The target is an NAD(+)--protein-arginine ADP-ribosyltransferase from Vibrionaceae.

Target sequence: MISVLGRFEFEKCAEFLNLDIYNTNDQIQNYKIAIMNYTSRRYRDVNAGIRFGETHEKHIRAATLLTEALLWLPIYNNDYVVRYSDLNPEYEEKIRIPGEEITEPGFTSTSADPNFELDVPRNYKLIIKHCSGRYIADYSEHPHEQEVLIRAGATFIVESFDEETQTAYLTEKEKDSPDSENSHVDINNLTQENIIADNAEALIGGEV

Starting nanobody, numbered sequentially along the chain: EVQLVESGGGLVQAGGSLRLSCVASGIIFDNKMYAWYRQPPGNERDWVATIIFSGTVYADSVKGRFTVSRDNAKNTLYLQMNSLEPEDTATYYCWDILSWLWGQGTLVTVSS

Structure prediction before any mutation:
Amino acid sequence: MISVLGRFEFEKCAEFLNLDIYNTNDQIQNYKIAIMNYTSRRYRDVNAGIRFGETHEKHIRAATLLTEALLWLPIYNNDYVVRYSDLNPEYEEKIRIPGEEITEPGFTSTSADPNFELDVPRNYKLIIKHCSGRYIADYSEHPHEQEVLIRAGATFIVESFDEETQTAYLTEKEKDSPDSENSHVDINNLTQENIIADNAEALIGGEV
Amino acid sequence: EVQLVESGGGLVQAGGSLRLSCVASGIIFDNKMYAWYRQPPGNERDWVATIIFSGTVYADSVKGRFTVSRDNAKNTLYLQMNSLEPEDTATYYCWDILSWLWGQGTLVTVSS
């Protein structure tokens, strides 16, 4: 983890999460730190590395590790999440046309709180029926946002657009999942002994 | 039908070399982010390398011994493994990170 983030950023994230700064070999701890790093203003650098393949190799490794962390977490069990965005002009045109597809190469930050509002207004509200989103608030610098992070490279299908509320209704397109490969890997990496399972049980216990 | 298929695994003596291939079908291999992972028998999955448009990042345990390359015209990702050690024994997987697609894996056994 230190080779990915550098010592300063590793220690900052570990201290914020109240983790042992001397335990550098715990993979679950590394996942928590990857999420903290993403939420702490590094999301721009991580997403730029994915979109443009730019020269900052540490951000590519951080994106890879963040993807591992999402696979380790359970899928967020409520269907709908909310995002506010100004959108680029290409996406502005598409969100008005039912059946259009929008592929986001980077990660997509959303909120589980249907009443979540940004301090700075955005032009559009996106209501997304997700299939890959993971609740990451427990490891976020901004837990009040109740962030649900959708995988990098997700494709969204436009269901409808409401001109009165500037609200797009989107569905995350399911991938042809090699479920046997994911089961093969995820079964071996997901155990009831890990710390995140205990935290997930506390979060999910009222929602089953 | 979207698939990644690994091949080139097998039994090799320590110090030997192998070249693994990952062939994509049903997708355009112009996605910008791919990885190799390995899973030793009875152990957790380990990251090996990530290849992007502009370069490759390696795990410290394989740096200088393993090389990732790709041939976009053939929809193929390669892992050249040199100076193999018994600790490199694992099932090797390729991963299309942006699509969350895994291959089926290819077993590499390095005997001492």

The structures and binding effects described here are model predictions, so experiments might show something different.

The first candidate changes binder Val57 to Ser in CDR2, where the valine rests against target Glu57 and Arg61. Predicted binding is much stronger, and Ser57 is carried forward. The binder shifts, and the serine touches target Glu57 and Ile60 and hydrogen-bonds to Arg61. A smaller side chain probably lets the binder settle better against this helix.

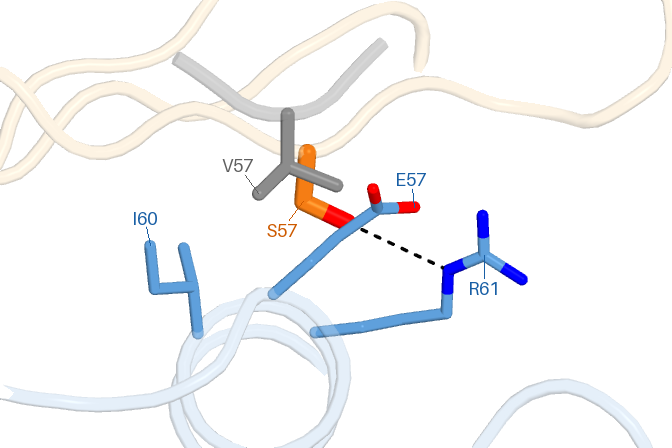
Val57 to Ser, with the old side chain in gray, the new one in orange, and target Glu57, Ile60 and Arg61 in blue. Each close-up shows one of several predicted models, with close polar atoms joined by dashes; some don't hold up in repeat predictions, and the text doesn't count them.

In CDR3, Trp100 to Asp replaces a ring that lies against target Thr67, Leu71, Arg134 and Arg151. The substitution is expected to hurt and is not kept. Aspartate reaches only target Leu71, and a charge beside that hydrophobic side chain may be unfavorable.

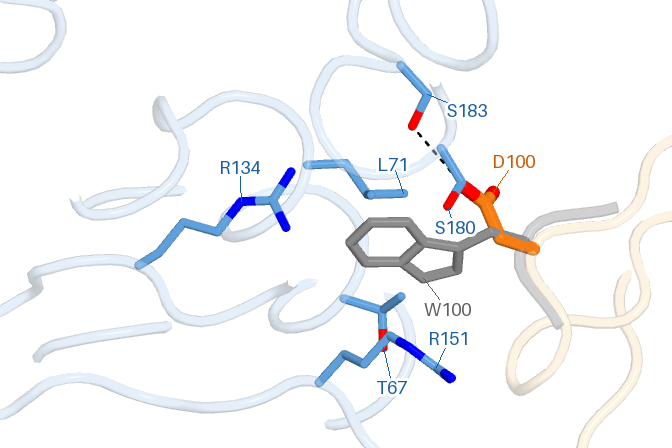
Trp100 to Asp, with target Thr67, Leu71, Arg134 and Arg151.

The next candidate pairs Ser57 to Tyr with Leu98 to Ser. Binder Ser57 contacts target Glu57, Ile60 and Arg61, while the CDR3 leucine touches target Ile50, Ala152 and Gly153. The pair is predicted to destabilize the complex greatly and is dropped. No reliable pose emerges. Crowding by tyrosine or lost leucine packing could be responsible.

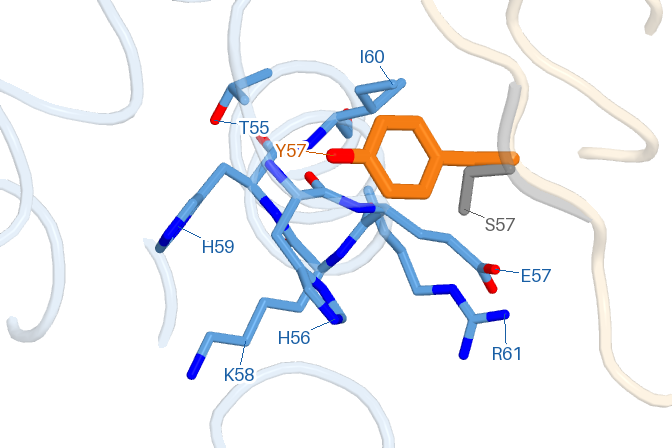
Ser57 to Tyr, laid onto the earlier pose, near target Glu57, Ile60 and Arg61.

Ile52 to Ser and Gly55 to Leu come together in CDR2. The isoleucine sits against target Ile50 and Ile60, and the glycine only grazes the latter. Predicted binding is far weaker, so neither is kept. The binder cannot be placed with confidence, perhaps because serine gives up hydrophobic contact or because the loop needs the flexibility of glycine.

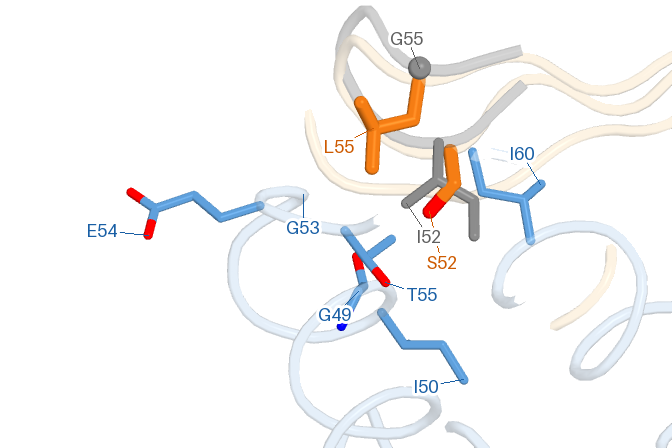
Ile52 to Ser and Gly55 to Leu, laid onto the earlier pose, with target Ile50, Gly53 and Ile60.

Binder Thr50 to Ile alters a CDR2 residue that touches target Ile60 and hydrogen-bonds to target Thr64. This is predicted to be very harmful, and threonine stays. The resulting pose is uncertain, but isoleucine is larger and has no hydroxyl, which may suit a close polar contact poorly.

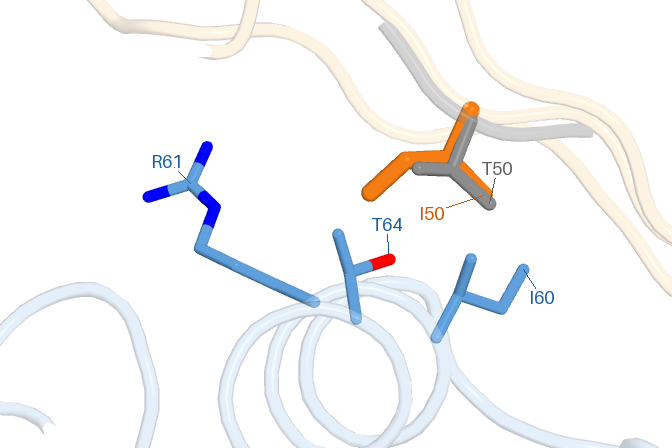
Thr50 to Ile, laid onto the earlier pose, beside target Ile60, Arg61 and Thr64.

Another candidate combines Phe53 to Asp with Leu98 to Tyr. The CDR2 phenylalanine covers target Arg51, Phe52 and Gly53. The leucine meets target Ile50, Ala152 and Gly153, and its backbone hydrogen-bonds to target Arg151. Together they are predicted to improve binding, giving a new best design so far. Tyrosine keeps most of those contacts and adds packing and a hydrogen bond to the backbone at target Pro105, while aspartate makes little contact. Binder Lys32 also gains contacts with target Arg51 and Pro105. A longer, polar residue at 98 may help, though neither substitution is tested alone.

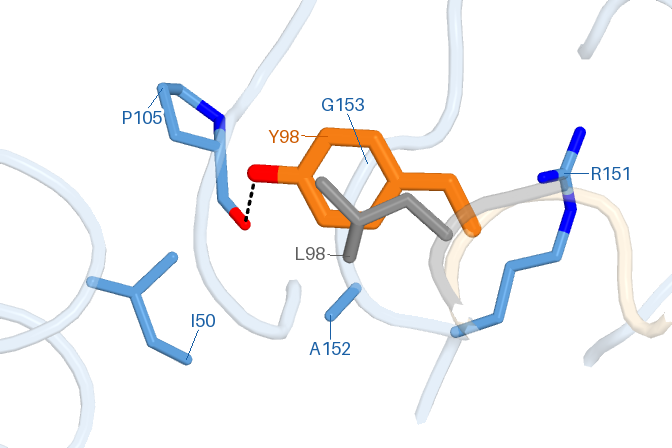
Leu98 to Tyr, with target Pro105, Arg151, Ala152 and Gly153.

Trp100 to Arg replaces a ring that now contacts target Thr67, Leu70, Leu71, Arg134, Arg151 and Lys175. It is predicted to impair binding severely and is set aside. There is no dependable pose to inspect, but repulsion from the target's nearby arginines and lysine is a plausible cause.

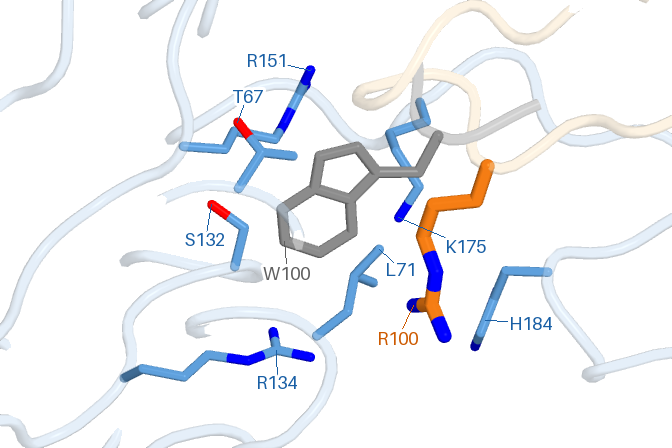
Trp100 to Arg, laid onto the earlier pose, near target Leu71, Arg134, Arg151 and Lys175.

Thr56 to Ser and Ser99 to Asn affect the binder's rim, where the threonine brushes target Glu57 and Ile60 and the serine brushes target Arg151 and Lys175. Predicted binding is weaker than for the best design so far, which stands. The pose shifts and the backbone of binder Asn99 hydrogen-bonds to target Ser177, but binder Lys32 loses target Arg51 and Pro105. That loss may outweigh the new bond.

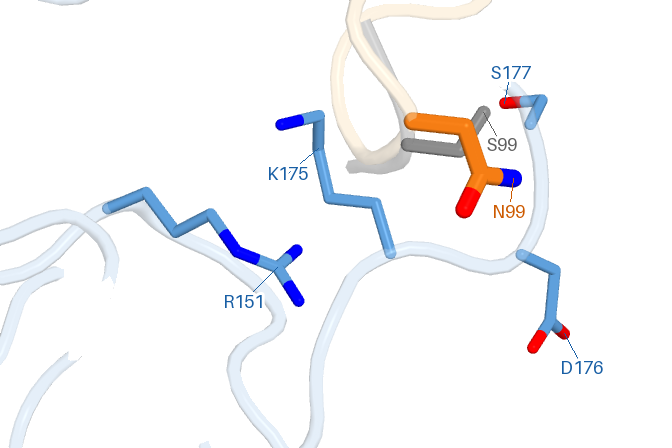
Ser99 to Asn, with target Arg151, Lys175 and Ser177.

Asp53 to Arg reverses the charge of a binder residue that only skims target Ile50, Phe52 and Gly53. The change is predicted to destabilize the complex, so aspartate remains. Arginine touches target Phe52 and hydrogen-bonds to the backbone of target Arg51, while binder Lys32 loses its own bond there and its contact with target Pro105. The two positive side chains may compete for one site.

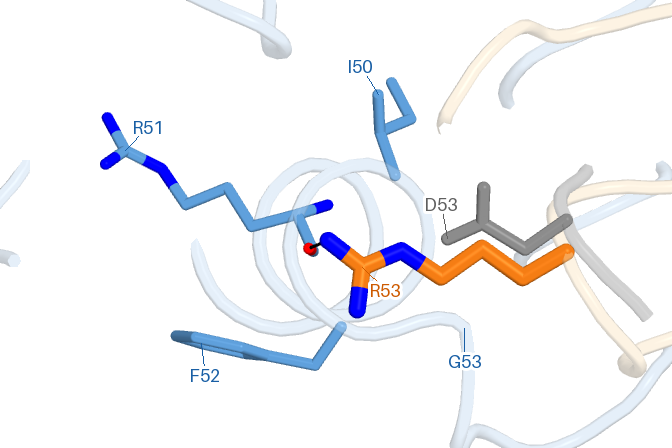
Asp53 to Arg, beside target Ile50, Arg51, Phe52 and Gly53.

Ser57 to Ala removes the hydroxyl from a binder residue that hydrogen-bonds to target Arg61 and the backbone of target Glu57. It is predicted to be harmless but no help, and serine is retained. Alanine still fits against target Glu57, Ile60 and Arg61, suggesting that small size matters more here than hydrogen bonding.

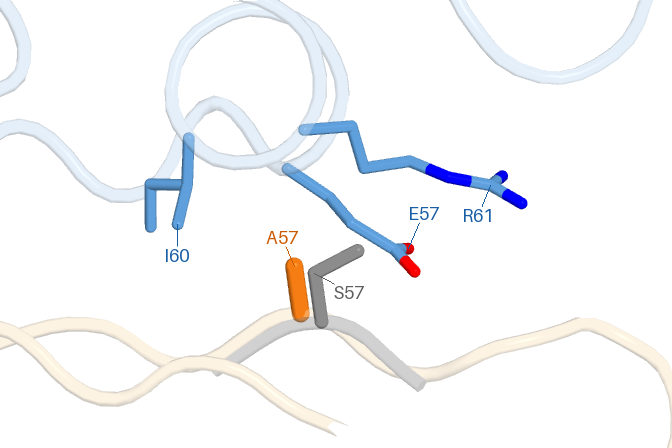
Ser57 to Ala, with target Glu57, Ile60 and Arg61.

Ile27 to Arg is tried with Tyr98 to Gln. The CDR1 isoleucine has no steady target contact, whereas the tyrosine engages target Pro105, Arg151, Ala152 and Gly153. Predicted binding is about the same, and neither is adopted. Arginine also makes no steady contact. Glutamine preserves the hydrogen bonds to target Pro105 and Arg151, so an aromatic ring seems dispensable here.

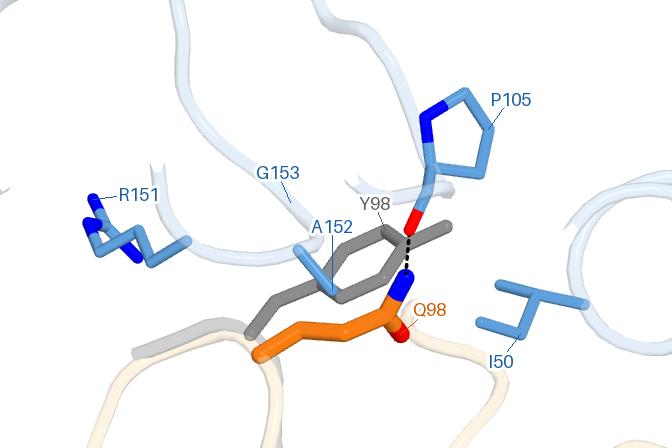
Tyr98 to Gln, with target Pro105, Arg151, Ala152 and Gly153.

Ser57 to Val restores the starting residue where serine nestles against target Glu57, Ile60 and Arg61. This is expected to hurt, and serine stays. Valine touches the same residues without hydrogen bonds, and the pose shifts. Since alanine also lacks those bonds and is tolerated, the branched bulk of valine is the likelier problem.

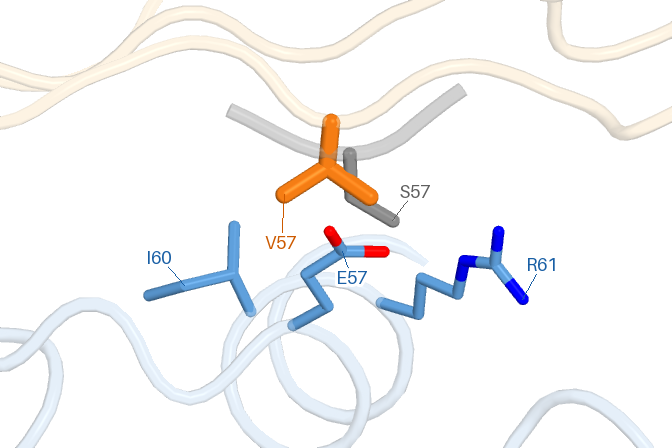
Ser57 to Val, with target Glu57, Ile60 and Arg61.

Ser57 to Asp, at that same site, is paired with Trp95 to Gln, which replaces a CDR3 ring lying on target Thr67 and Leu71. The candidate is predicted to impair binding greatly and is discarded. Its placement is unreliable. Aspartate may be repelled by target Glu57, or glutamine may cover the helix poorly, and the two effects cannot be separated.

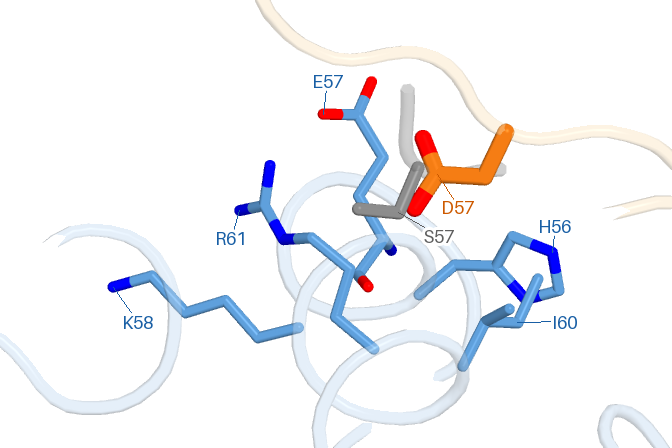
Ser57 to Asp, near target Glu57, Lys58, Ile60 and Arg61.

Thr56 to Val comes with Trp100 to Gly. The threonine lightly touches target Glu57 and Ile60, while the tryptophan spans target Thr67, Leu70, Leu71, Arg134, Arg151 and Lys175. The pair is predicted to stabilize the complex, and both join the best design so far. Valine remains peripheral, and glycine only grazes target Lys175 and Ser177. The pose shifts, bringing binder Glu44 against target Asn188 and taking binder Ile97 off target Thr67. These contacts do not readily explain the gain. Removing the ring may let the binder seat better, but valine could also contribute.

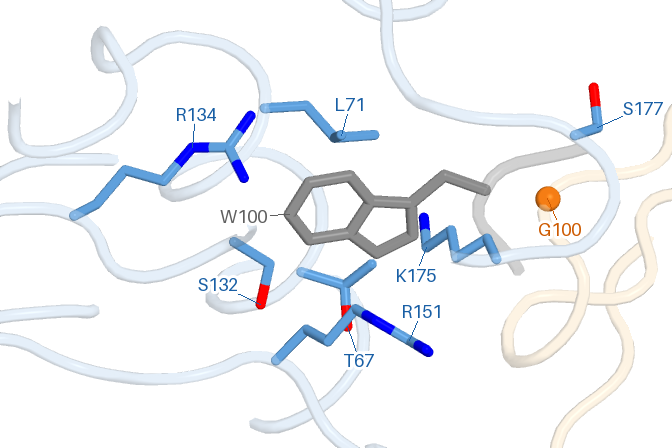
Trp100 to Gly, with target Thr67, Leu71, Arg151, Lys175 and Ser177.

Tyr58 to His changes a CDR2 residue in faint contact with target Glu57 and Arg61. Predicted binding is essentially unchanged, and tyrosine is kept. Histidine makes equally little contact, which probably explains the tolerance.

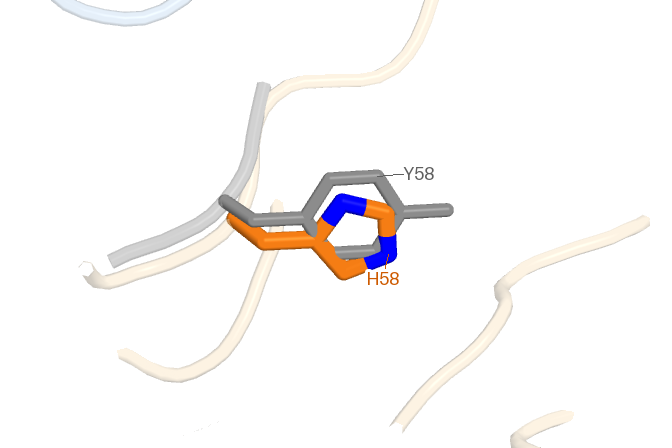
Tyr58 to His, with no target residue close enough to be drawn.

Thr50 to Ser is combined with Tyr58 to Lys. The threonine contacts target Ile60 and Thr64, and the tyrosine skims target Glu57 and Arg61. This candidate is predicted to be very harmful and is not kept. Serine holds the hydrogen bond to target Thr64 but loses Ile60, and the lysine's backbone bonds to target Arg61. The pose shifts, and binder Lys32 parts from target Ile50 and Pro105. The missing methyl group may matter, as may a positive charge near target Arg61.

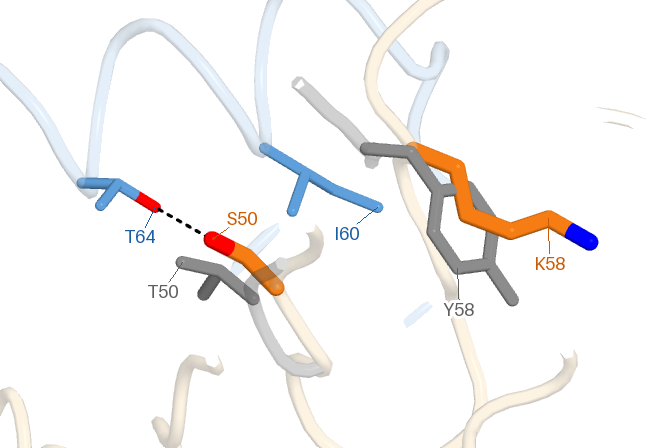
Thr50 to Ser and Tyr58 to Lys, with target Ile60 and Thr64.

The best design overall carries Phe53 to Asp, Thr56 to Val, Val57 to Ser, Leu98 to Tyr and Trp100 to Gly, and its predicted binding is much stronger than that of the starting nanobody.

Final sequence: EVQLVESGGGLVQAGGSLRLSCVASGIIFDNKMYAWYRQPPGNERDWVATIIDSGVSYADSVKGRFTVSRDNAKNTLYLQMNSLEPEDTATYYCWDIYSGLWGQGTLVTVSS

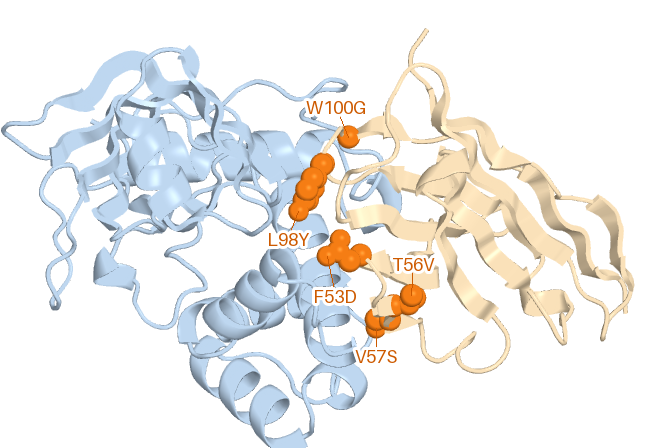
The final complex, with the target in pale blue, the binder in pale orange and side chains that differ from the start as orange spheres.

The predictions favor a binder that fits closely along the target's helical surface from Glu57 to Leu71. The clearest preferences are a small residue, serine or alanine, at binder position 57, and threonine at 50, which both packs and hydrogen-bonds. Binder Ile52 and Trp95 supply hydrophobic contact, although each is replaced only alongside another substitution. In the binder's framework, Tyr37 hydrogen-bonds to target Glu68, Trp47 lies on target Arg61 and Thr64, and Asp60 and Lys63 form salt bridges with target Arg61 and Glu57, respectively.

At binder position 98, the predictions favor a side chain that can hydrogen-bond to the backbone of target Pro105, such as tyrosine or glutamine. Position 100 needs no large ring, at least with valine at 56. The binder residues to avoid are valine and probably tyrosine or aspartate at 57, isoleucine at 50, arginine at 53, and aspartate or especially arginine at 100.